# Changing a nanobody at its interface with a DUF7668 protein

The target is a DUF7668 domain-containing protein from Myxococcota, possibly just one domain of it.

Target sequence: MDVKLMGQVRRLIEDLAAGRYAAIAADGRAGRLTEAELRTAVEQYGRTLVPMPSDGERLVAIHEQTSQPDAVTLDVPLWTREEGRSDLTLSVTAIKQGEAYTVEVDDLHVL

Starting nanobody, numbered sequentially along the chain: QVQLVESGGGLVRTGGSLRLSCAASGSTSRYILRKWYRQAPGLQREWIATIGKFGTTKYASSVEGRFTGSRENEETVYLYLNNLEPEDTAVYYCEVSYLLRGESYWGQGTQVTVSS

The predicted pose of the binder on its target:
């Protein structure tokens, strides 16, 4: 995986774990979600999100978009203090613009 | 693919209690939220409680302290209605939903009628 892309994914998870929903919404990483929708989804799951561990990157699944060649979607397993590796999964769209990535939350779901 | 059955409604006097059940069947593992709503005649459907995967509950202010939600297992949740008042008269619905995005399923509802 591209190091810059993984860095964006880790920053998003760190902000979710810290409860910084306003920041995620303000800089466009919430995608079509509002701050309130993102907050409610995380809180209703009912566990304590933690940052991705160093070896967690190997579990990220990347799916290329043949209809949008500059975009990929990612399925990102999350971790919680209570569960370790959780069934909770973050779906992310990443768009490459030049050498940078923009990332947006698509969904938060369980397996 | 998910089927929902609410039950436990009935006629009770003011101050009485009921236990409503919501039983979901089918491919339910991804439908981790159970939400209770109610609708009185001529009024909009009102959210009243959410019960999460691990039994965490949240309530509308109109019922907090009187209603208690609980989860028995992945399929079945309860809503305990206590200290009922005539304004609690409504059809009570259970919704199963994904955490954030996806289709949701509703039951047919169960009637609760509170008499003076």
């Amino acid at each position: 995986m591209d190091v810059k892309l993984m860095g964006q994914v880790r920053r998003l998870i760190e902000d979710l774990a810290a409860g910084r929903y306003a920041a995620i919404a303000a800089d466009g990483r919430a995608g079509r979600l509002t701050e309130a929708e993102l907050r409610t989804a995380v809180e209703q799951y009912g566990r304590t999100l933690v940052p991705m561990p160093s070896d967690g990157e190997r579990l990220v699944a990347i799916h290329e978009q043949t209809s949008q060649p500059d975009a990929v979607t990612l399925d990102v397993p999350l971790w919680t203090r209570e569960e370790g590796r959780s069934d909770l999964t973050l779906s992310v769209t990443a768009i490459k613009q030049g050498e940078a990535y923009t990332v947006e939350v698509d969904d938060l779901h369980v397996l | 693919q998910v089927q929902l059955v609410e039950s436990g409604g009935g006629l009770v006097r003011t101050g009485g209690s009921l236990r409503l059940s919501c039983a979901a069947s089918g491919s339910t593992s991804r439908y981790i939220l159970r939400k209770w709503y109610r609708q009185a005649p001529g009024l909009q459907r009102e959210w009243i409680a959410t019960i999460g995967k691990f039994g965490t509950t949240k309530y509308a202010s109109s019922v907090e302290g009187r209603f208690t939600g609980s989860r028995e297992n992945e399929e079945t949740v309860y809503l305990y209605l206590n200290n009922l008042e005539p304004e609690d008269t409504a059809v009570y619905y259970c919704e199963v939903s994904y955490l954030l995005r996806g289709e949701s399923y509703w039951g047919q509802g169960t009637q609760v009628t509170v008499s003076s």

All structures here are computed rather than measured, as is every verdict on whether a change strengthens, weakens or preserves binding.

## 1. S29T/I32E/L100M

Should S29T/I32E/L100M be made, recognition of the target is predicted to deteriorate sharply. In the parent sequence, CDR1's S29 grazes target V110, I32 packs against target Y45 and V110, and CDR3's L100 rests on target L33, A41 and D107. The variant cannot be placed reliably. Putting a charge into I32's hydrophobic contact is a plausible cause, though the changes are not separated here.

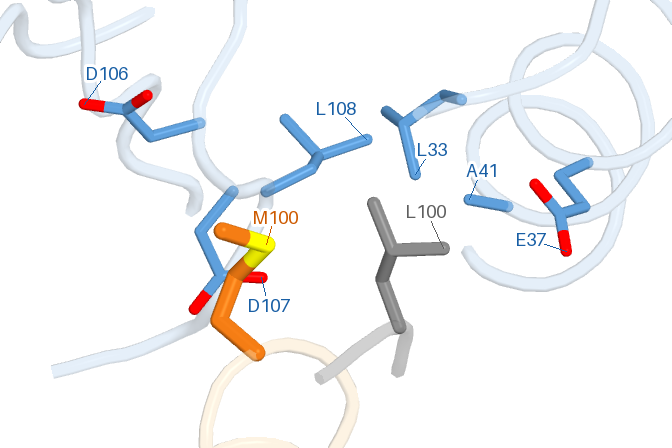
L100M near target L33, A41 and D107, laid onto the parent's pose, with the old side chain gray, the new one orange and target residues blue. These views use one predicted model apiece and draw its polar contacts as dashes; the text follows the consensus of the predictions, so the two can differ.

## 2. T28I/F54Y/T56G

Once T28I/F54Y/T56G is adopted, the binder is expected to hold the target far more loosely. T28 in CDR1 has no lasting contact to lose. In CDR2, F54 lies against target Y45 and R47, while T56 brushes target G46. A hydroxyl on the ring and a flexible glycine nearby could unsettle this loop, but the variant has no dependable pose to check.

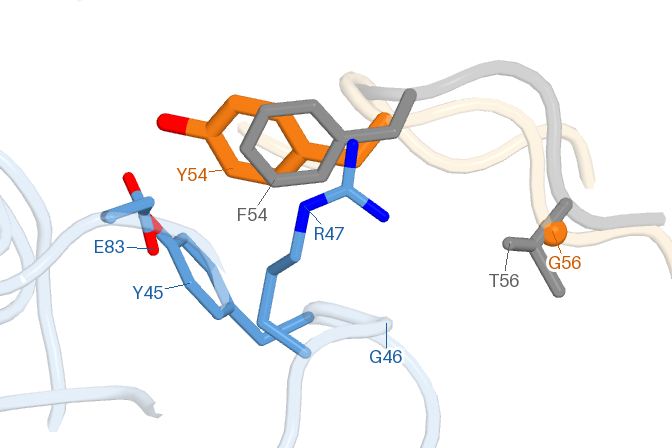
F54Y and T56G laid onto the parent's pose, near target Y45, G46, R47 and E83.

## 3. I32V/F54Y/L100Y

All told, I32V/F54Y/L100Y binds much more weakly in the prediction. It alters a packing residue in every CDR: I32 on target Y45 and V110, F54 on target Y45 and R47, and L100 on target L33, A41 and D107. The first shrinks while the others grow and gain hydroxyls. No convincing complex emerges, and the blame cannot be divided.

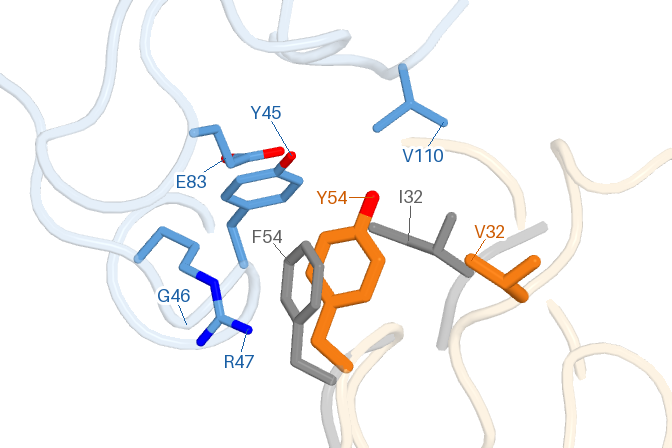
F54Y and I32V laid onto the parent's pose, near target Y45, R47 and V110.

## 4. T50E

With T50E, the complex is predicted to form far less readily. T50 in CDR2 only skims target Q44, yet replacing it leaves the binding mode uncertain. Glutamate is longer and charged, and may be hard to accommodate where little water can reach it. A light contact does not mean a position is free to change.

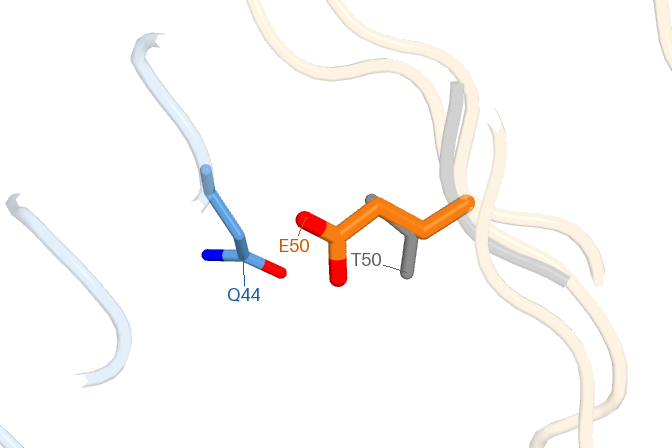
T50E laid onto the parent's pose, beside target Q44.

## 5. K53I

The computation places K53I far below the parent sequence. K53 in CDR2 makes glancing contact with target Y45 and D87, and the isoleucine variant finds no reliable pose. Lysine offers a long reach and a positive charge near that aspartate. Isoleucine offers neither, which may explain the loss.

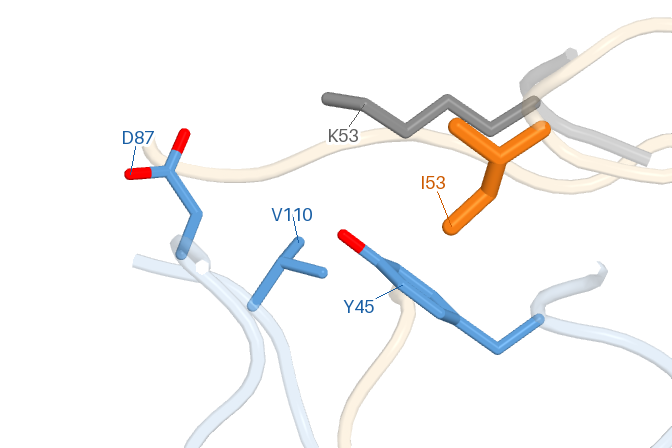
K53I laid onto the parent's pose, near target Y45, D87 and V110.

## 6. R30Q/T50V/L99I

Should R30Q/T50V/L99I be made, predicted recognition falls steeply. In CDR1, Q30 grazes target V110 and L111 as arginine does, and V50 sits more snugly on target Q44. But where CDR3's L99 reaches target A41, Q44, Y45 and L108, isoleucine keeps only A41 and Y45. Binder L100 picks up target L108, while binder R101 loses its hydrogen bond to the target D106 backbone. Isoleucine branches closer to the backbone and may fit poorly, though it is not tested alone.

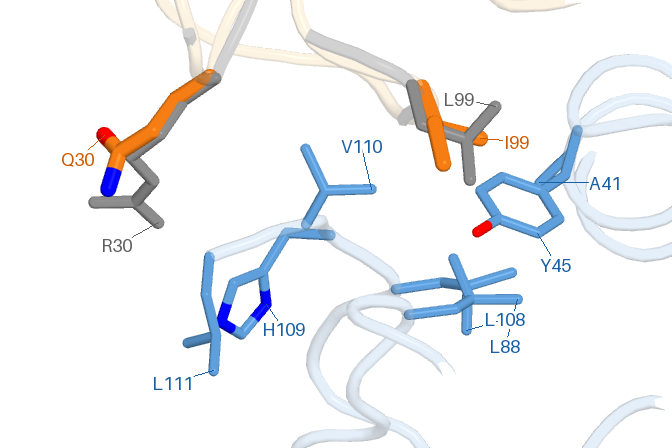
L99I and R30Q with target A41, Y45, L108, V110 and L111.

## 7. S29D/T56N/S97A

Once S29D/T56N/S97A is adopted, the binder is predicted to grip the target more tightly. Position 29 still just brushes target V110, and position 97 in CDR3 makes no steady contact as either residue. The visible difference is at 56, where threonine's light touch on target G46 gives way to a hydrogen bond from asparagine to the target Q44 backbone. The amide's extra reach is a likely contributor, although the changes arrive together. This design becomes the parent sequence.

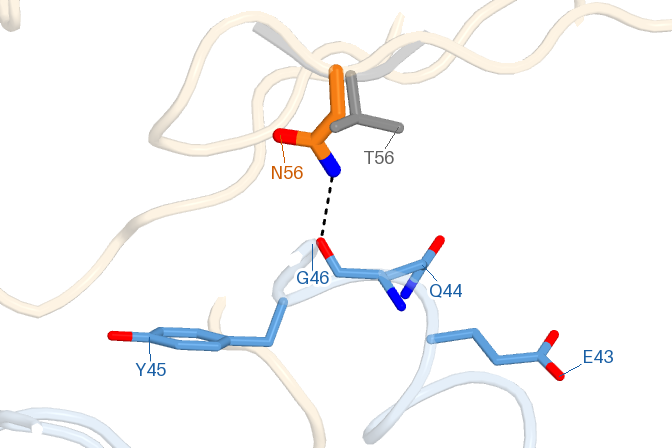
T56N beside target E43, Q44, Y45 and G46.

## 8. F54Y

All told, F54Y is modelled to bind more weakly. Tyrosine keeps phenylalanine's packing on target Y45 and R47 and adds hydrogen bonds to target Y45 and E83. Elsewhere, binder L100 gains contact with target E37, and binder R101 loses its backbone hydrogen bond to target D107. These contacts do not clearly explain the decline. Perhaps the new bonds fail to repay the cost of stripping water from the polar groups.

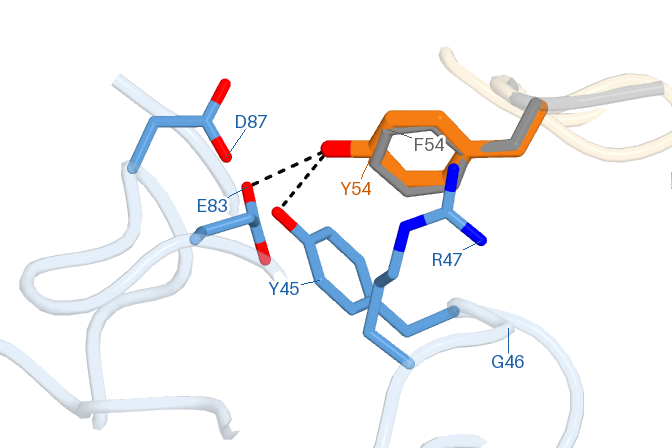
F54Y with target Y45, R47, E83 and D87.

## 9. I32M/F54W

With I32M/F54W, the modelled complex forms much less readily. Tryptophan retains target Y45 and R47 and extends to E83, but methionine has no steady contact where I32 packs on target Y45 and V110. Binder L100 gains target L108, and R101 again loses its backbone bond to target D107. The vacated hydrophobic patch, the larger ring or both could be responsible.

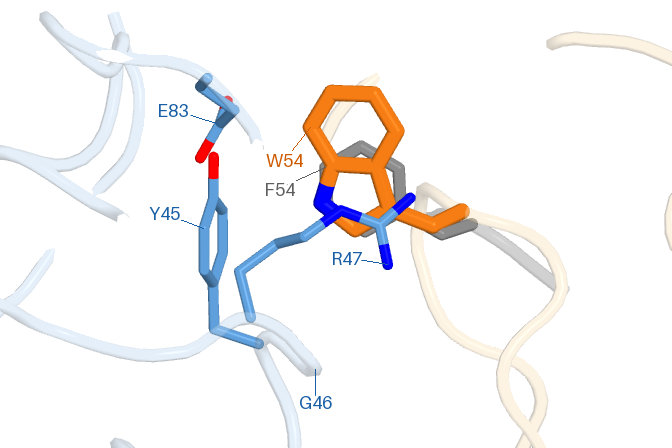
F54W with target Y45, R47 and E83.

## 10. R30I/L33N/F54E

R30I/L33N/F54E lands far below the parent sequence in predicted binding. R30 only grazes target V110, but binder L33 in CDR1 packs on target Q44, and F54 covers target Y45 and R47. The variant has no trustworthy pose. Making both packing residues polar probably gives up too much hydrophobic surface, even though glutamate could in principle pair with target R47.

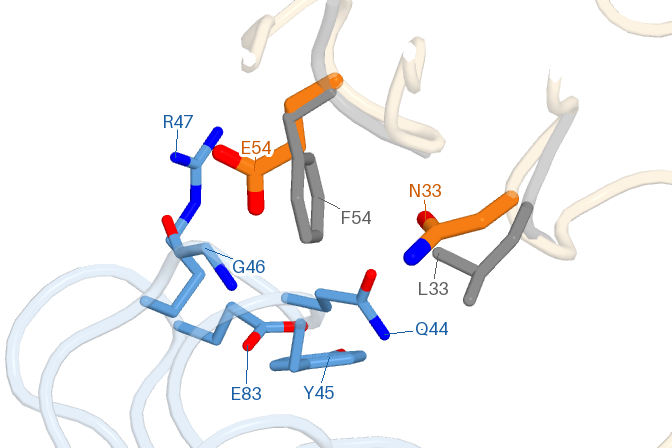
F54E and L33N laid onto the parent's pose, near target Q44, Y45, R47 and E83.

## 11. D29T/R30G

Should D29T/R30G be made, recognition is expected to improve. Both positions stay peripheral: the light touch at 29 moves from target V110 to L111, and 30 still brushes V110. The contacts do not explain the gain, though shedding charges or freeing the CDR1 backbone might. R101's backbone bond to target D107 disappears here too, so it seems dispensable. Both changes enter the parent sequence.

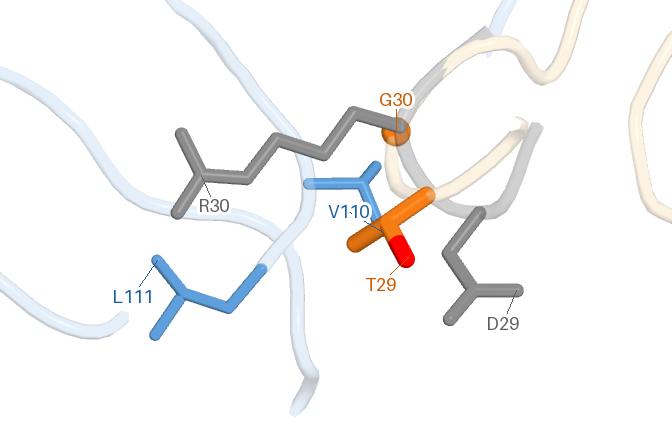
R30G and D29T beside target V110 and L111.

## 12. L99V

Once L99V is adopted, the predicted hold on the target is far looser. Leucine spans target A41, Q44, Y45 and L108, whereas the shorter valine reaches only A41. CDR1 also rearranges: I32 leaves target Y45 and V110, and binder Y31 takes over that packing and hydrogen-bonds to the Y45 backbone. This suggests that leucine both fills the site and supports the neighboring loop's position.

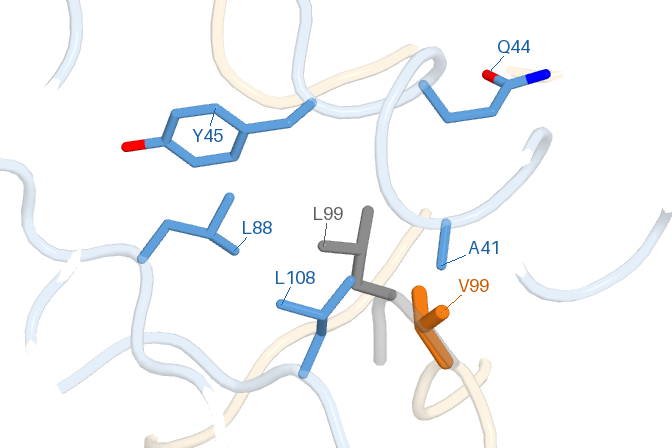
L99V with target A41, Q44, Y45, L88 and L108.

## 13. L99G

All told, L99G is computed to bind far more weakly. Glycine removes the side chain that meets target A41, Q44, Y45 and L108, and no credible pose remains. An empty hydrophobic site and a floppier CDR3 are both likely costs. Together with the isoleucine and valine designs, this points to a need for leucine's length and shape.

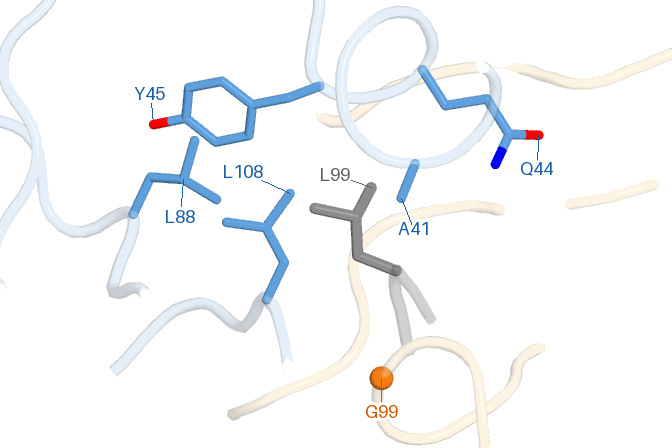
L99G laid onto the parent's pose, near target A41, Q44, Y45 and L108.

## 14. Y98R

With Y98R, the complex is expected to form more readily. Tyrosine at this CDR3 position has no steady target contact, and arginine only grazes target H109. So faint a touch hardly explains the improvement. A positive charge may suit a target strand that carries D106 and D107, but that is conjecture. Y98R joins the parent sequence.

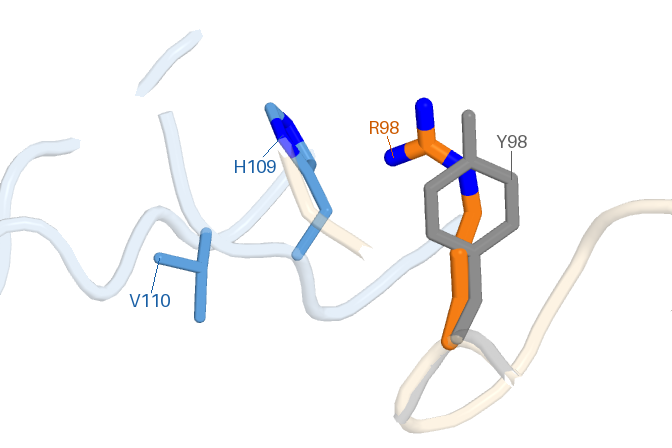
Y98R beside target H109 and V110.

## 15. L33Y/F54T/L100R

The prediction puts L33Y/F54T/L100R far beneath the parent sequence. Binder L33, on target Q44, becomes bulkier. F54, on target Y45 and R47, loses its ring. L100, on target L33, A41 and D107, gains a charge. The variant cannot be positioned with confidence, and any of these changes could spoil the close nonpolar packing.

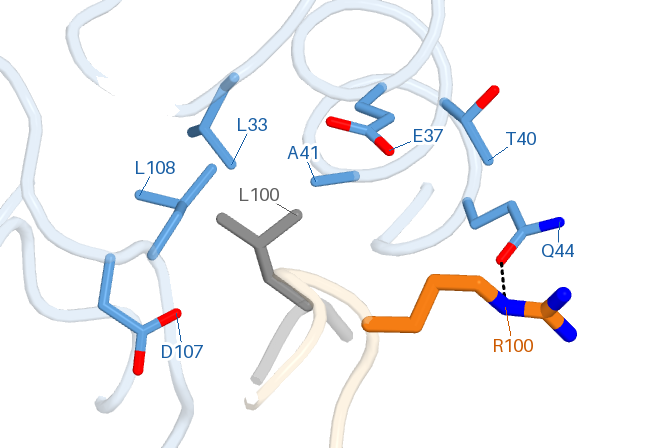
L100R with target L33, E37, A41, D107 and L108.

## 16. L100F

Should L100F be made, recognition is predicted to suffer badly. Phenylalanine keeps leucine's contacts with target L33, A41 and D107 and adds L108, so contacts alone do not account for the drop. A broad, rigid ring may fit awkwardly between the target's helix and strand. Touching more residues need not mean fitting better.

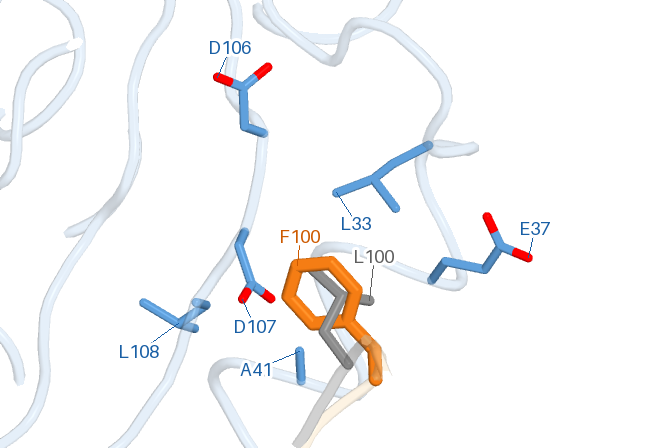
L100F with target L33, A41, D107 and L108.

## 17. I32V/F54P

Once I32V/F54P is adopted, the modelled binder holds on much more loosely. Valine keeps target V110 but no longer reaches Y45. Proline gives up the ring's packing on target Y45 and R47, leaving a backbone hydrogen bond to R47, while binder K53 gains a salt bridge with target E83. Both changes uncover target Y45, and the new polar contacts apparently cannot compensate.

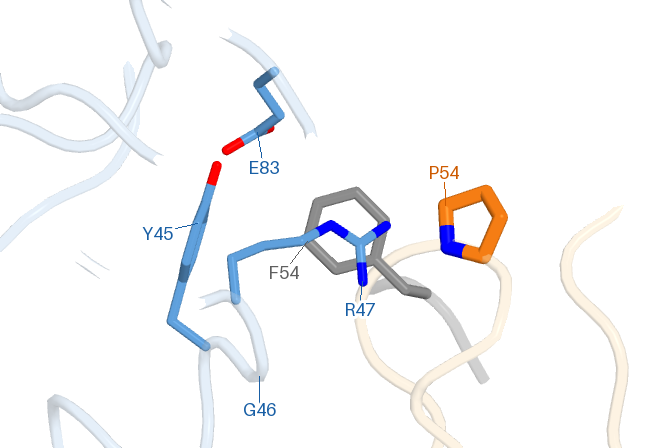
F54P with target Y45, G46, R47 and E83.

## 18. L100M

All told, L100M is predicted to bind about as well as the parent sequence. Methionine preserves the packing on target L33, A41 and D107 and extends to L38 and L108. Its flexible chain probably adapts where phenylalanine's ring cannot. The result also suggests that L100M was not the main problem in design 1. With no clear gain, leucine stays.

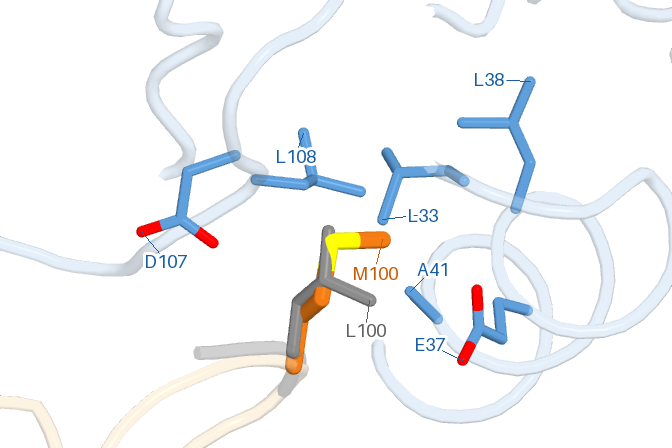
L100M with target L33, L38, A41, D107 and L108.

## What this target wants

The best design is design 14, which carries S29T/R30G/T56N/S97A/Y98R relative to the start. It has a confidently modelled interface and far better predicted binding.

Final sequence: QVQLVESGGGLVRTGGSLRLSCAASGSTTGYILRKWYRQAPGLQREWIATIGKFGNTKYASSVEGRFTGSRENEETVYLYLNNLEPEDTAVYYCEVARLLRGESYWGQGTQVTVSS

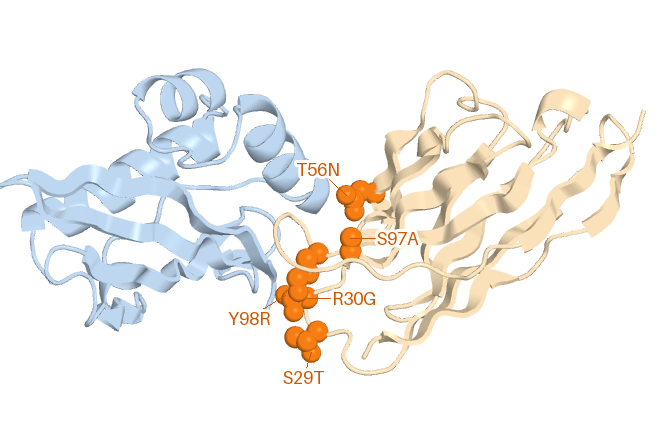
The final complex, with the target pale blue, the binder pale orange and side chains that differ from the start as orange spheres.

The predictions favor keeping the binder's hydrophobic contacts, especially around target Y45. L99 meets target Q44, Y45 and L108, and every replacement tried fares badly. F54 covers target Y45 and R47, where a plain phenyl ring is preferred even to tyrosine. Position 100 suits a flexible, nonaromatic hydrophobic residue, leucine or methionine, against target L33, A41 and D107. I32 on target Y45 and V110, and binder L33 on target Q44, also look worth keeping, although they were only changed in combination.

Around this core, the predictions favor polar side chains with well-placed partners. In the final model, K53 forms a salt bridge with target D87, N56 hydrogen-bonds to the target Q44 backbone, and R101 hydrogen-bonds to the target D106 backbone while lying against D107.

They disfavor shortening residue 99, an aromatic ring at 100, glutamate at 50, isoleucine at 53, and trading core packing for extra hydrogen bonds. The predicted gains all come from changing positions that start with little or no target contact, so the rim is the most promising place to explore.